Student: How does a nanobody grip a patch where aromatic rings and small nonpolar side chains lie among polar groups? It has to cover the greasy parts without leaving the polar ones unpaired. The target is a transglycosylase SLT domain-containing protein from the Terrabacteria group.

Target sequence: MQDLIRGAFQPLGDGAVNWAEKIAWCESRYDPNAVNSESDAAGLFQFLPSTWAGTPFASASPFDPSANAHAAAWLLQTYGPNQWECNGVVSG

Starting nanobody: QVQLVESGGGLVQPRGSLRLSCAASGFTVGSYFTSWYRQAPGKEREMVSTIVPNGDYTNYSDSVKGRFTISRDNAKNTVYLHMNSLKPEDTAVYYCNANLPGGSPWGQGTQVTVSS

The predicted pose of the binder on its target:
């Protein structure tokens, strides 16, 4: 899982790669099948269904770890890190 | 100074092929996600395909999977959409766009018309 995350975030730089590894661990413990039963947040980076639908990866499954990681890189590059609750913990 | 210019559209018969080009200036296209969108008359603009910054991953809408291929030439700072097996339903103005901070401008687009 870490190599997949590194590949998806490498174009955004080493800082983004290091951040993404911490976020994915905090959000899902690297489990691509993770689901939060209260929010329905899904996958490696715990996308809410509404957030996922707004990405250019909406046609893919949020449980596909490659799609999920690339969608997270897209979201980070577009809107910054505050889209994840765990950002407060890993930045902390 | 950021500009995306679409070209390569035209009139084509069903099951025909076209290759669209998206020439970027003012930024390095390989540093961002680049997507093709299309808009038919009376409809909302919809995502067609996306390519990631390093090019190792592509995504397609269900309506075009297996028929369209997105690619990028970093030396020419250009993204392509190769369209095969075209259908009348593919008739639309096609746009490219990148996920720049603050958004990239939309260009004029390029018209693709598939005769019925």
């Amino acid at each position: 899982m870490q190599d997949l995350i590194r590949g998806a975030f490498q174009p955004l730089g080493d800082g983004a790669v290091n951040w993404a590894e911490k976020i994915a661990w905090c959000e899902s413990r690297y489990d691509p099948n993770a689901v939060n039963s209260e929010s329905d947040a899904a996958g490696l980076f715990q996308f809410l269904p509404s957030t996922w639908a707004g990405t250019p990866f909406a046609s893919a499954s949020p449980f596909d770890p490659s799609a999920n990681a690339h969608a997270a890189a897209w979201l980070l590059q577009t809107y910054g890190p505050n889209q994840w609750e765990c950002n407060g913990v890993v930045s902390g | 100074q950021v500009q995306l210019v679409e070209s390569g559209g035209g009139l084509v018969q069903p099951r025909g092929s076209l290759r669209l080009s998206c020439a970027a200036s003012g930024f390095t296209v390989g540093s961002y996600f680049t997507s093709w969108y299309r808009q038919a008359p009376g409809k909302e603009r919809e995502m067609v395909s996306t390519i990631v910054p390093n090019g190792d991953y592509t995504n397609y809408s269900d309506s075009v999977k297996g028929r369209f291929t997105i690619s990028r030439d970093n030396a020419k700072n250009t993204v392509y959409l190769h369209m095969n097996s075209l259908k009348p339903e593919d008739t639309a103005v096609y746009y490219c766009n990148a996920n720049l901070p603050g958004g990239s401008p939309w260009g004029q687009g390029t018209q693709v018309t598939v005769s019925s």

Tutor: All structures and outcomes here are computed, and none rests on a binding measurement. Numbering runs sequentially along each chain, with no antibody scheme.

The site combines target helices, bearing P11, S66, A67, H70, A73, W74, Q77 and T78, with a loop bearing P56, F57, S59 and A60. Binder F33 sits against target F57, H70, A73 and W74. Binder Y57 covers target F57, S66, A67 and H70, while binder N99 and N59 supply hydrogen bonds.

Student: What do V52S and N99T do to the binder?

Tutor: They bring a large predicted loss. V52 in CDR2 normally touches target F57 and H70, while N99 in CDR3 rests on W74 and hydrogen-bonds to Q77 and T78. Threonine may be too short to keep those bonds. The mutant has no reliable modelled position, so its contacts are unknown and neither substitution can be singled out.

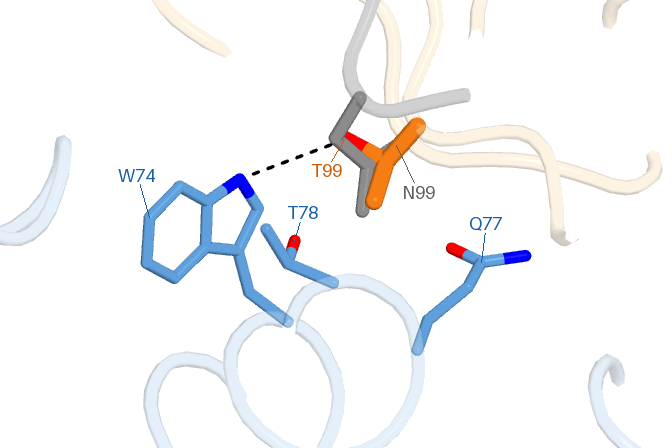
N99T near target W74, Q77 and T78, with the old side chain gray, the new one orange and target residues blue. Here and below, any dashes link polar atoms that lie close in one sampled model; some don't hold up in repeat predictions, and the text doesn't count them.

Student: How about Y32L, P53G and N99H?

Tutor: That set is predicted to be very harmful. Binder Y32 in CDR1 ordinarily leans on target Q77, and P53 on P11. No convincing complex emerges, but glycine might loosen CDR2, and histidine may not reproduce the hydrogen bonding of N99.

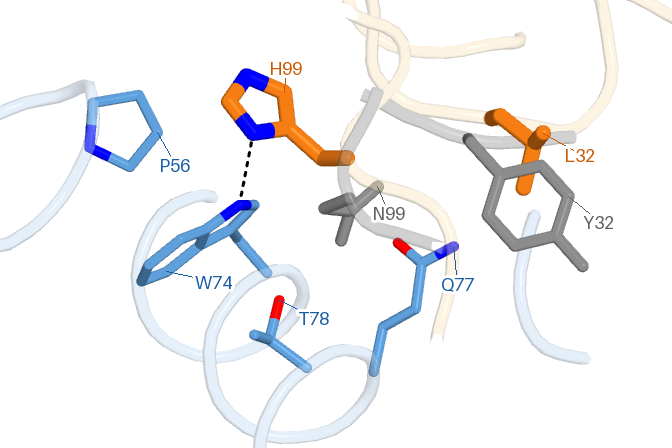
N99H and Y32L with target W74, Q77 and T78.

Student: And F33L with T50M?

Tutor: The predicted loss is large, and the binding arrangement becomes uncertain. Leucine lacks the flat face that binder F33 offers target F57, H70 and W74. Methionine may also be too long for the space T50 occupies beside target P56.

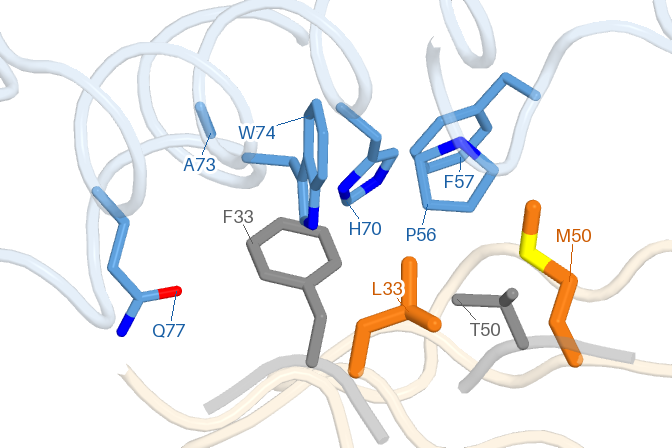
F33L and T50M with target P56, F57, H70 and W74.

Student: What follows from Y57E, N59G and N99Y?

Tutor: A large predicted loss, with no dependable placement. Glutamate puts a charge where the binder's Y57 ring covers target F57. Glycine removes the N59 side chain, which hydrogen-bonds to target S59 and the P56 backbone, and tyrosine replaces a compact amide at 99. Any of these could contribute.

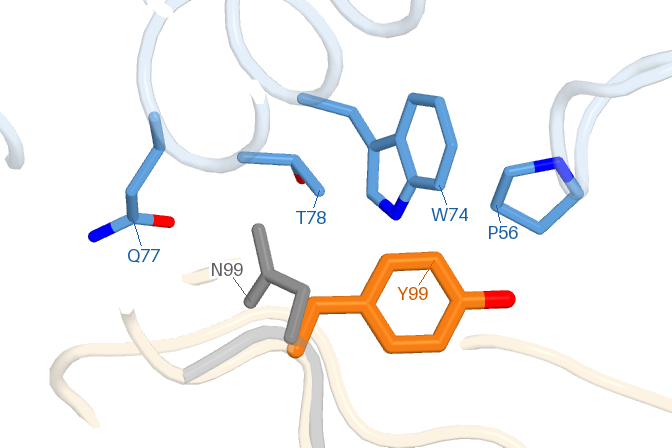
N99Y near target W74, Q77 and T78, overlaid on the earlier design's pose.

Student: What about N59W and N99Q?

Tutor: The pair is predicted to be strongly harmful, leaving the fit unresolved. Tryptophan may be awkward against the target loop where N59 makes its bonds. Glutamine keeps the amide of N99 but carries it further out, perhaps past Q77 and T78.

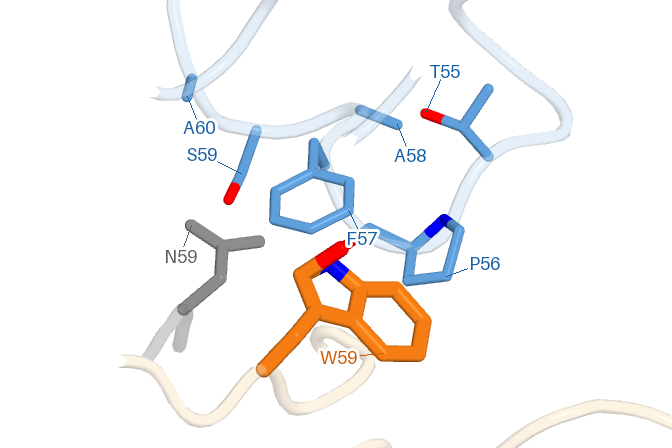
N59W beside target P56, F57, S59 and A60.

Student: How do S35T and P101K fare?

Tutor: They give a predicted gain, and this mutant becomes the best design so far. Position 35 in CDR1 only grazes target P56, before and after. In CDR3, P101 brushes Q77, whereas K101 brushes T78. Nearby, binder T50 now reaches target F57. A subtle settling of the interface is possible, but such faint contacts do not explain the gain or show which substitution provides it.

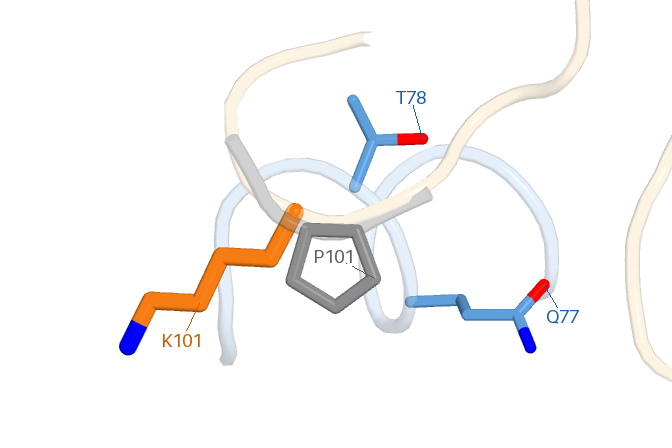
P101K near target Q77 and T78.

Student: With T35 and K101 carried forward, what do T50D, N54G and Y57R do?

Tutor: They are predicted to do great harm. Binder T50 touches target P56 and F57, N54 touches P11, and the Y57 hydroxyl now bonds to the A67 backbone. The mutant cannot be placed with confidence. Aspartate beside nonpolar rings may be costly, as may giving up the tyrosine.

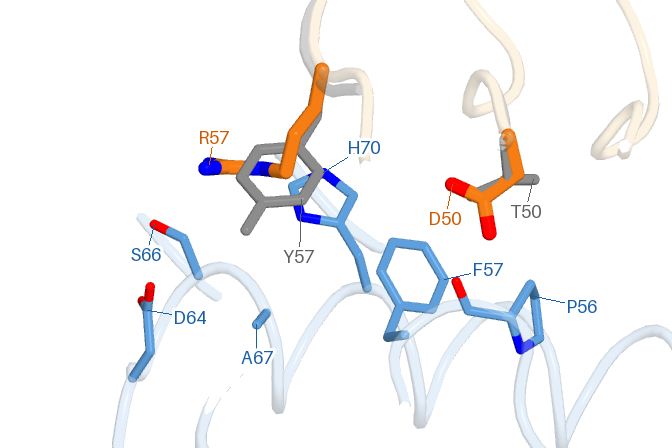
Y57R and T50D near target P56, F57, A67 and H70, overlaid on the earlier design's pose.

Student: What happens with Y32I, F33R and N59W?

Tutor: There is a large predicted loss and no trustworthy complex. Arginine brings a flexible, charged chain where binder F33 meets target F57, A73 and W74, a plausible mismatch. However, the Y32 contact with Q77 and the bonds of N59 are disturbed too.

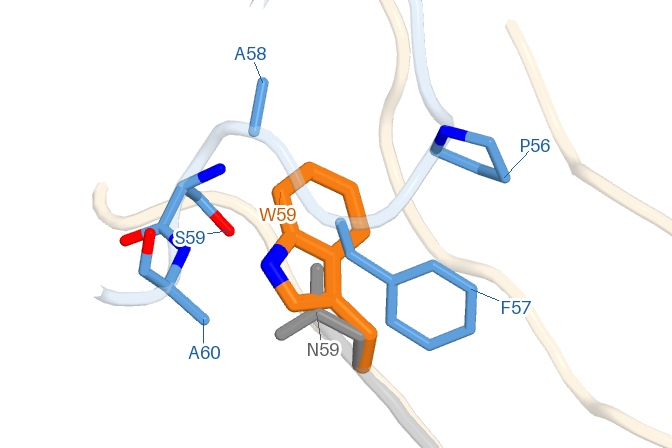
N59W near target P56, F57 and S59, overlaid on the earlier design's pose.

Student: And F33Y with N59R?

Tutor: This is a predicted loss, though a less severe one. Y33 keeps the ring contacts and adds a hydrogen bond to the backbone of target H70. R59 lies against target F57 and A60 but gives up the asparagine's bonds to P56 and S59. Binder V52 also loses touch with target F57. The new bond apparently does not repay those costs.

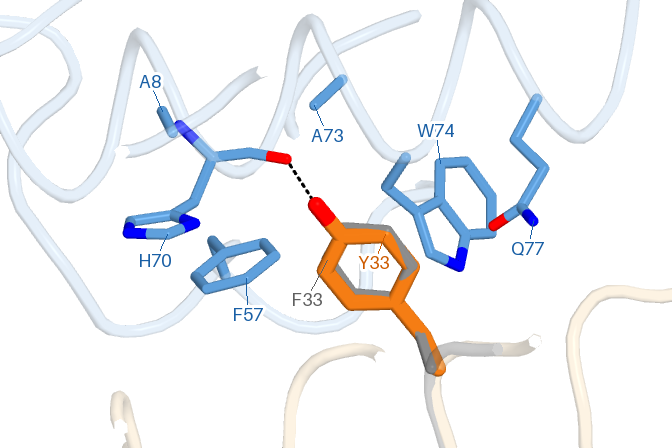
F33Y among target F57, H70, A73 and W74.

Student: What comes of Y32D, T50W and Y57I?

Tutor: The predicted harm is large, with no clear docking arrangement. Tryptophan may crowd target P56 and F57, where threonine fits. Isoleucine offers neither the ring nor the hydroxyl of binder Y57, and aspartate removes the ring beside target Q77.

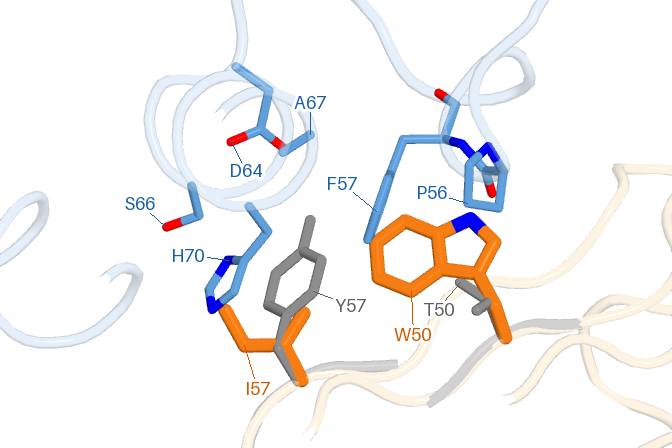
Y57I and T50W near target P56, F57, A67 and H70, overlaid on the earlier design's pose.

Student: Suppose CDR2 takes P53Y, N54Y and Y57N.

Tutor: That is predicted to be very harmful, and the new contacts cannot be read reliably. Bulky rings replace the small residues that meet target P11, while asparagine probably covers much less of target F57 and H70 than Y57 does.

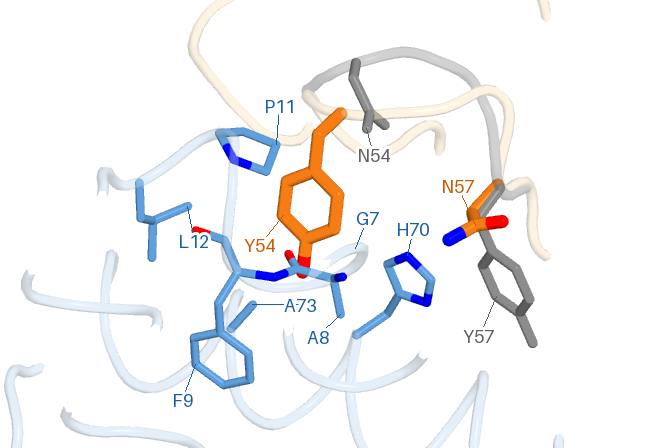
Y57N and N54Y near target P11 and H70, overlaid on the earlier design's pose.

Student: What about P53F, N59Y and N99F?

Tutor: These amount to a large predicted loss, without a credible bound position. Both asparagines lose their amides, and phenylalanine cannot hydrogen-bond to target Q77 or T78 through its side chain. The ring at 53 may also fit P11 less well than proline.

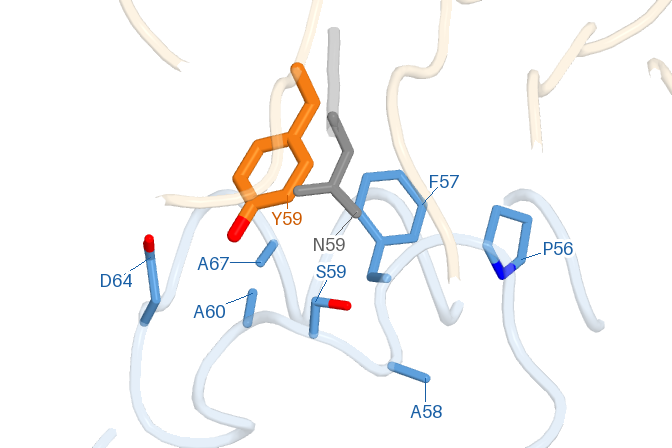
N59Y beside target P56, F57, S59 and A60.

Student: How does F33Y do alongside K101P?

Tutor: The combination is predicted to be harmful. Y33 again bonds to the target H70 backbone, and binder N99 gains a bond to the W74 backbone, but binder Y57 loses its bond to A67. The restored P101 only skims Q77 and T78. The loss could reflect undoing part of the earlier gain, though this pair cannot establish that.

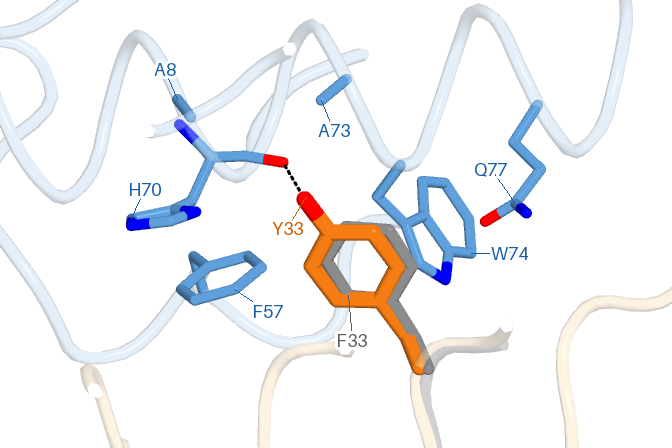
F33Y with target F57, H70, A73 and W74.

Student: And V52Y with N99F?

Tutor: A large loss is predicted, and the mutant finds no well-defined position. Tyrosine may overfill the space valine occupies against target F57 and H70. Phenylalanine again removes the polar partner of Q77 and T78.

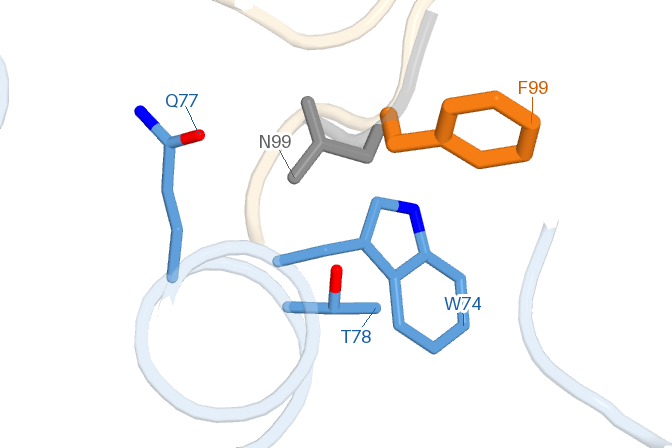
N99F near target W74, Q77 and T78, overlaid on the earlier design's pose.

Student: What do S31Q, P53R and Y57H do?

Tutor: They are predicted to be highly harmful, leaving the interface undetermined. Binder S31 bonds to target Q77 through its backbone, which glutamine could in principle retain. Likelier causes are a long charged chain beside target P11, or a histidine too short to span the surface under Y57.

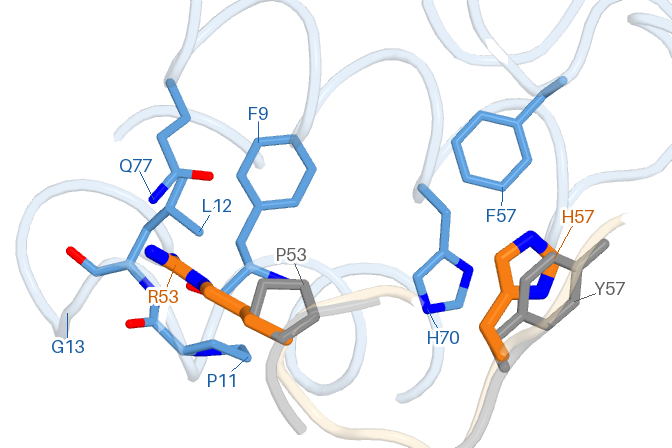
Y57H and P53R near target P11, F57 and H70, overlaid on the earlier design's pose.

Student: How about F33L, T35S and N99L?

Tutor: The outcome is a large predicted loss, with no reliable pose. S35 restores the starting residue at the edge of target P56. The leucines are more suspect: one removes the ring facing W74, and the other resembles N99 in shape but cannot make its side-chain hydrogen bonds.

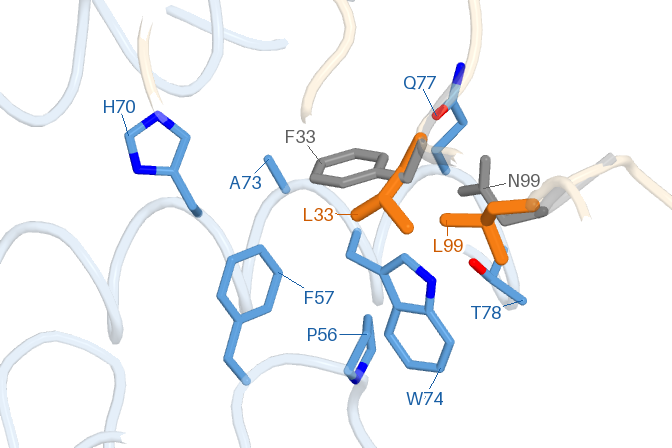
N99L and F33L near target F57, W74, Q77 and T78, overlaid on the earlier design's pose.

Student: What happens with F33Y, T50P and Y57F?

Tutor: They produce a predicted loss. Y33 bonds to both the backbone and side chain of target H70, and P50 still touches target P56 and F57. The binder's new F57 keeps the ring contacts but has no hydroxyl for the A67 backbone, and binder N59 slips off target F57. New bonds also join binder N54 to the target G7 backbone, D56 to H70, and N99 to the W74 backbone. Added hydrogen bonds evidently do not guarantee a better design.

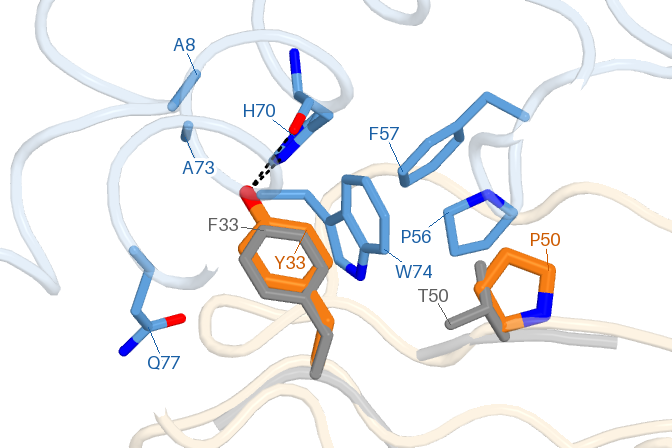
F33Y and T50P with target P56, F57, H70 and W74.

Student: And F33L, Y57L and N99P?

Tutor: That mutant is predicted to suffer a large loss, and its placement is unclear. Both binder rings around target F57 become leucines. Proline removes the amide facing Q77 and T78 and may also bend CDR3.

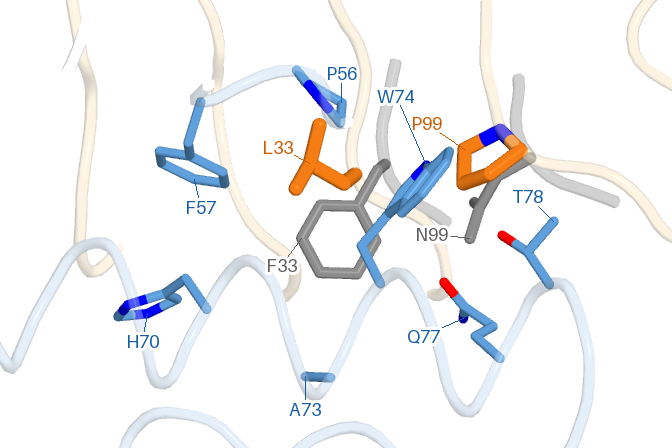
F33L and N99P with target F57, W74, Q77 and T78.

Student: What about F33Y, V52S and N59R?

Tutor: They are predicted to be helpful, making this the best design so far. Y33 bonds to the backbone and side chain of target H70, which S52 only brushes. R59 lies on target F57 and A60. Binder N99 gains contact with Q77 and a bond to the W74 backbone. In exchange, the bonds of N59 go, binder Y60 loses its bond to target S59, and binder Y57 packs less against A67.

F33Y and N59R without V52S are a predicted loss, so the serine makes the difference in this setting. Perhaps it leaves room for Y33 to settle against H70. It is no general remedy, since it also appears in the large predicted loss with N99T.

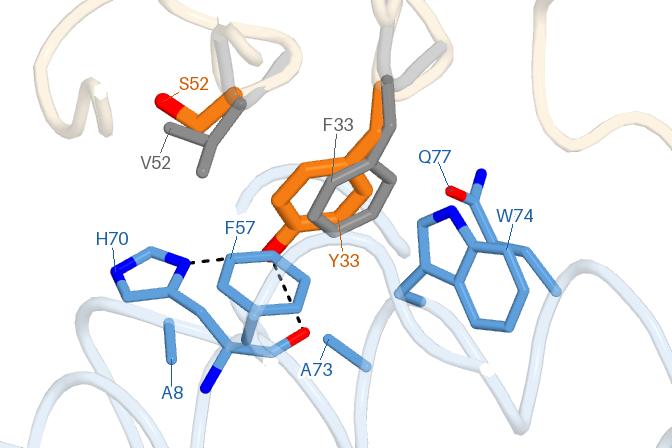
F33Y and V52S with target F57, H70, A73 and W74.

Student: Which design is best overall?

Tutor: That last mutant, carrying F33Y, S35T, V52S, N59R and P101K. It is a large predicted gain over the start, though its modelled interface is only moderately confident.

Final nanobody: QVQLVESGGGLVQPRGSLRLSCAASGFTVGSYYTTWYRQAPGKEREMVSTISPNGDYTRYSDSVKGRFTISRDNAKNTVYLHMNSLKPEDTAVYYCNANLKGGSPWGQGTQVTVSS

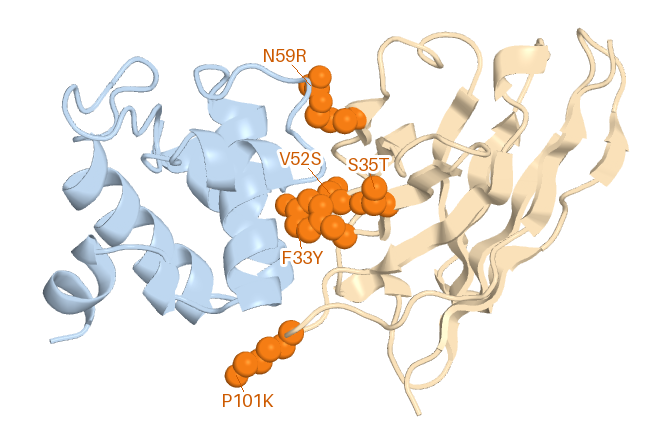
The whole final complex, with the target pale blue, the binder pale orange and side chains that differ from the start as orange spheres.

Student: So what does this target want from a binder?

Tutor: The predictions favor aromatic rings at binder positions 33 and 57, covering target F57, H70 and W74, with tyrosine hydroxyls reaching H70 and the A67 backbone. Y33 features in a gain only alongside S52 and R59, the arginine lying across target F57 and A60. They also favor asparagine at binder 99, a compact polar partner for W74 and Q77. Around these, compact T35 and T50 suit target P56, P53 and N54 meet P11, and S31 and Y32 hold Q77.

The predictions argue against losing either central ring, replacing N99, or putting bulky side chains at 50, 52 or 53. Every mutant with such a change shows a large predicted loss, but each carries several substitutions, so these are warnings from a pattern rather than verdicts on single residues.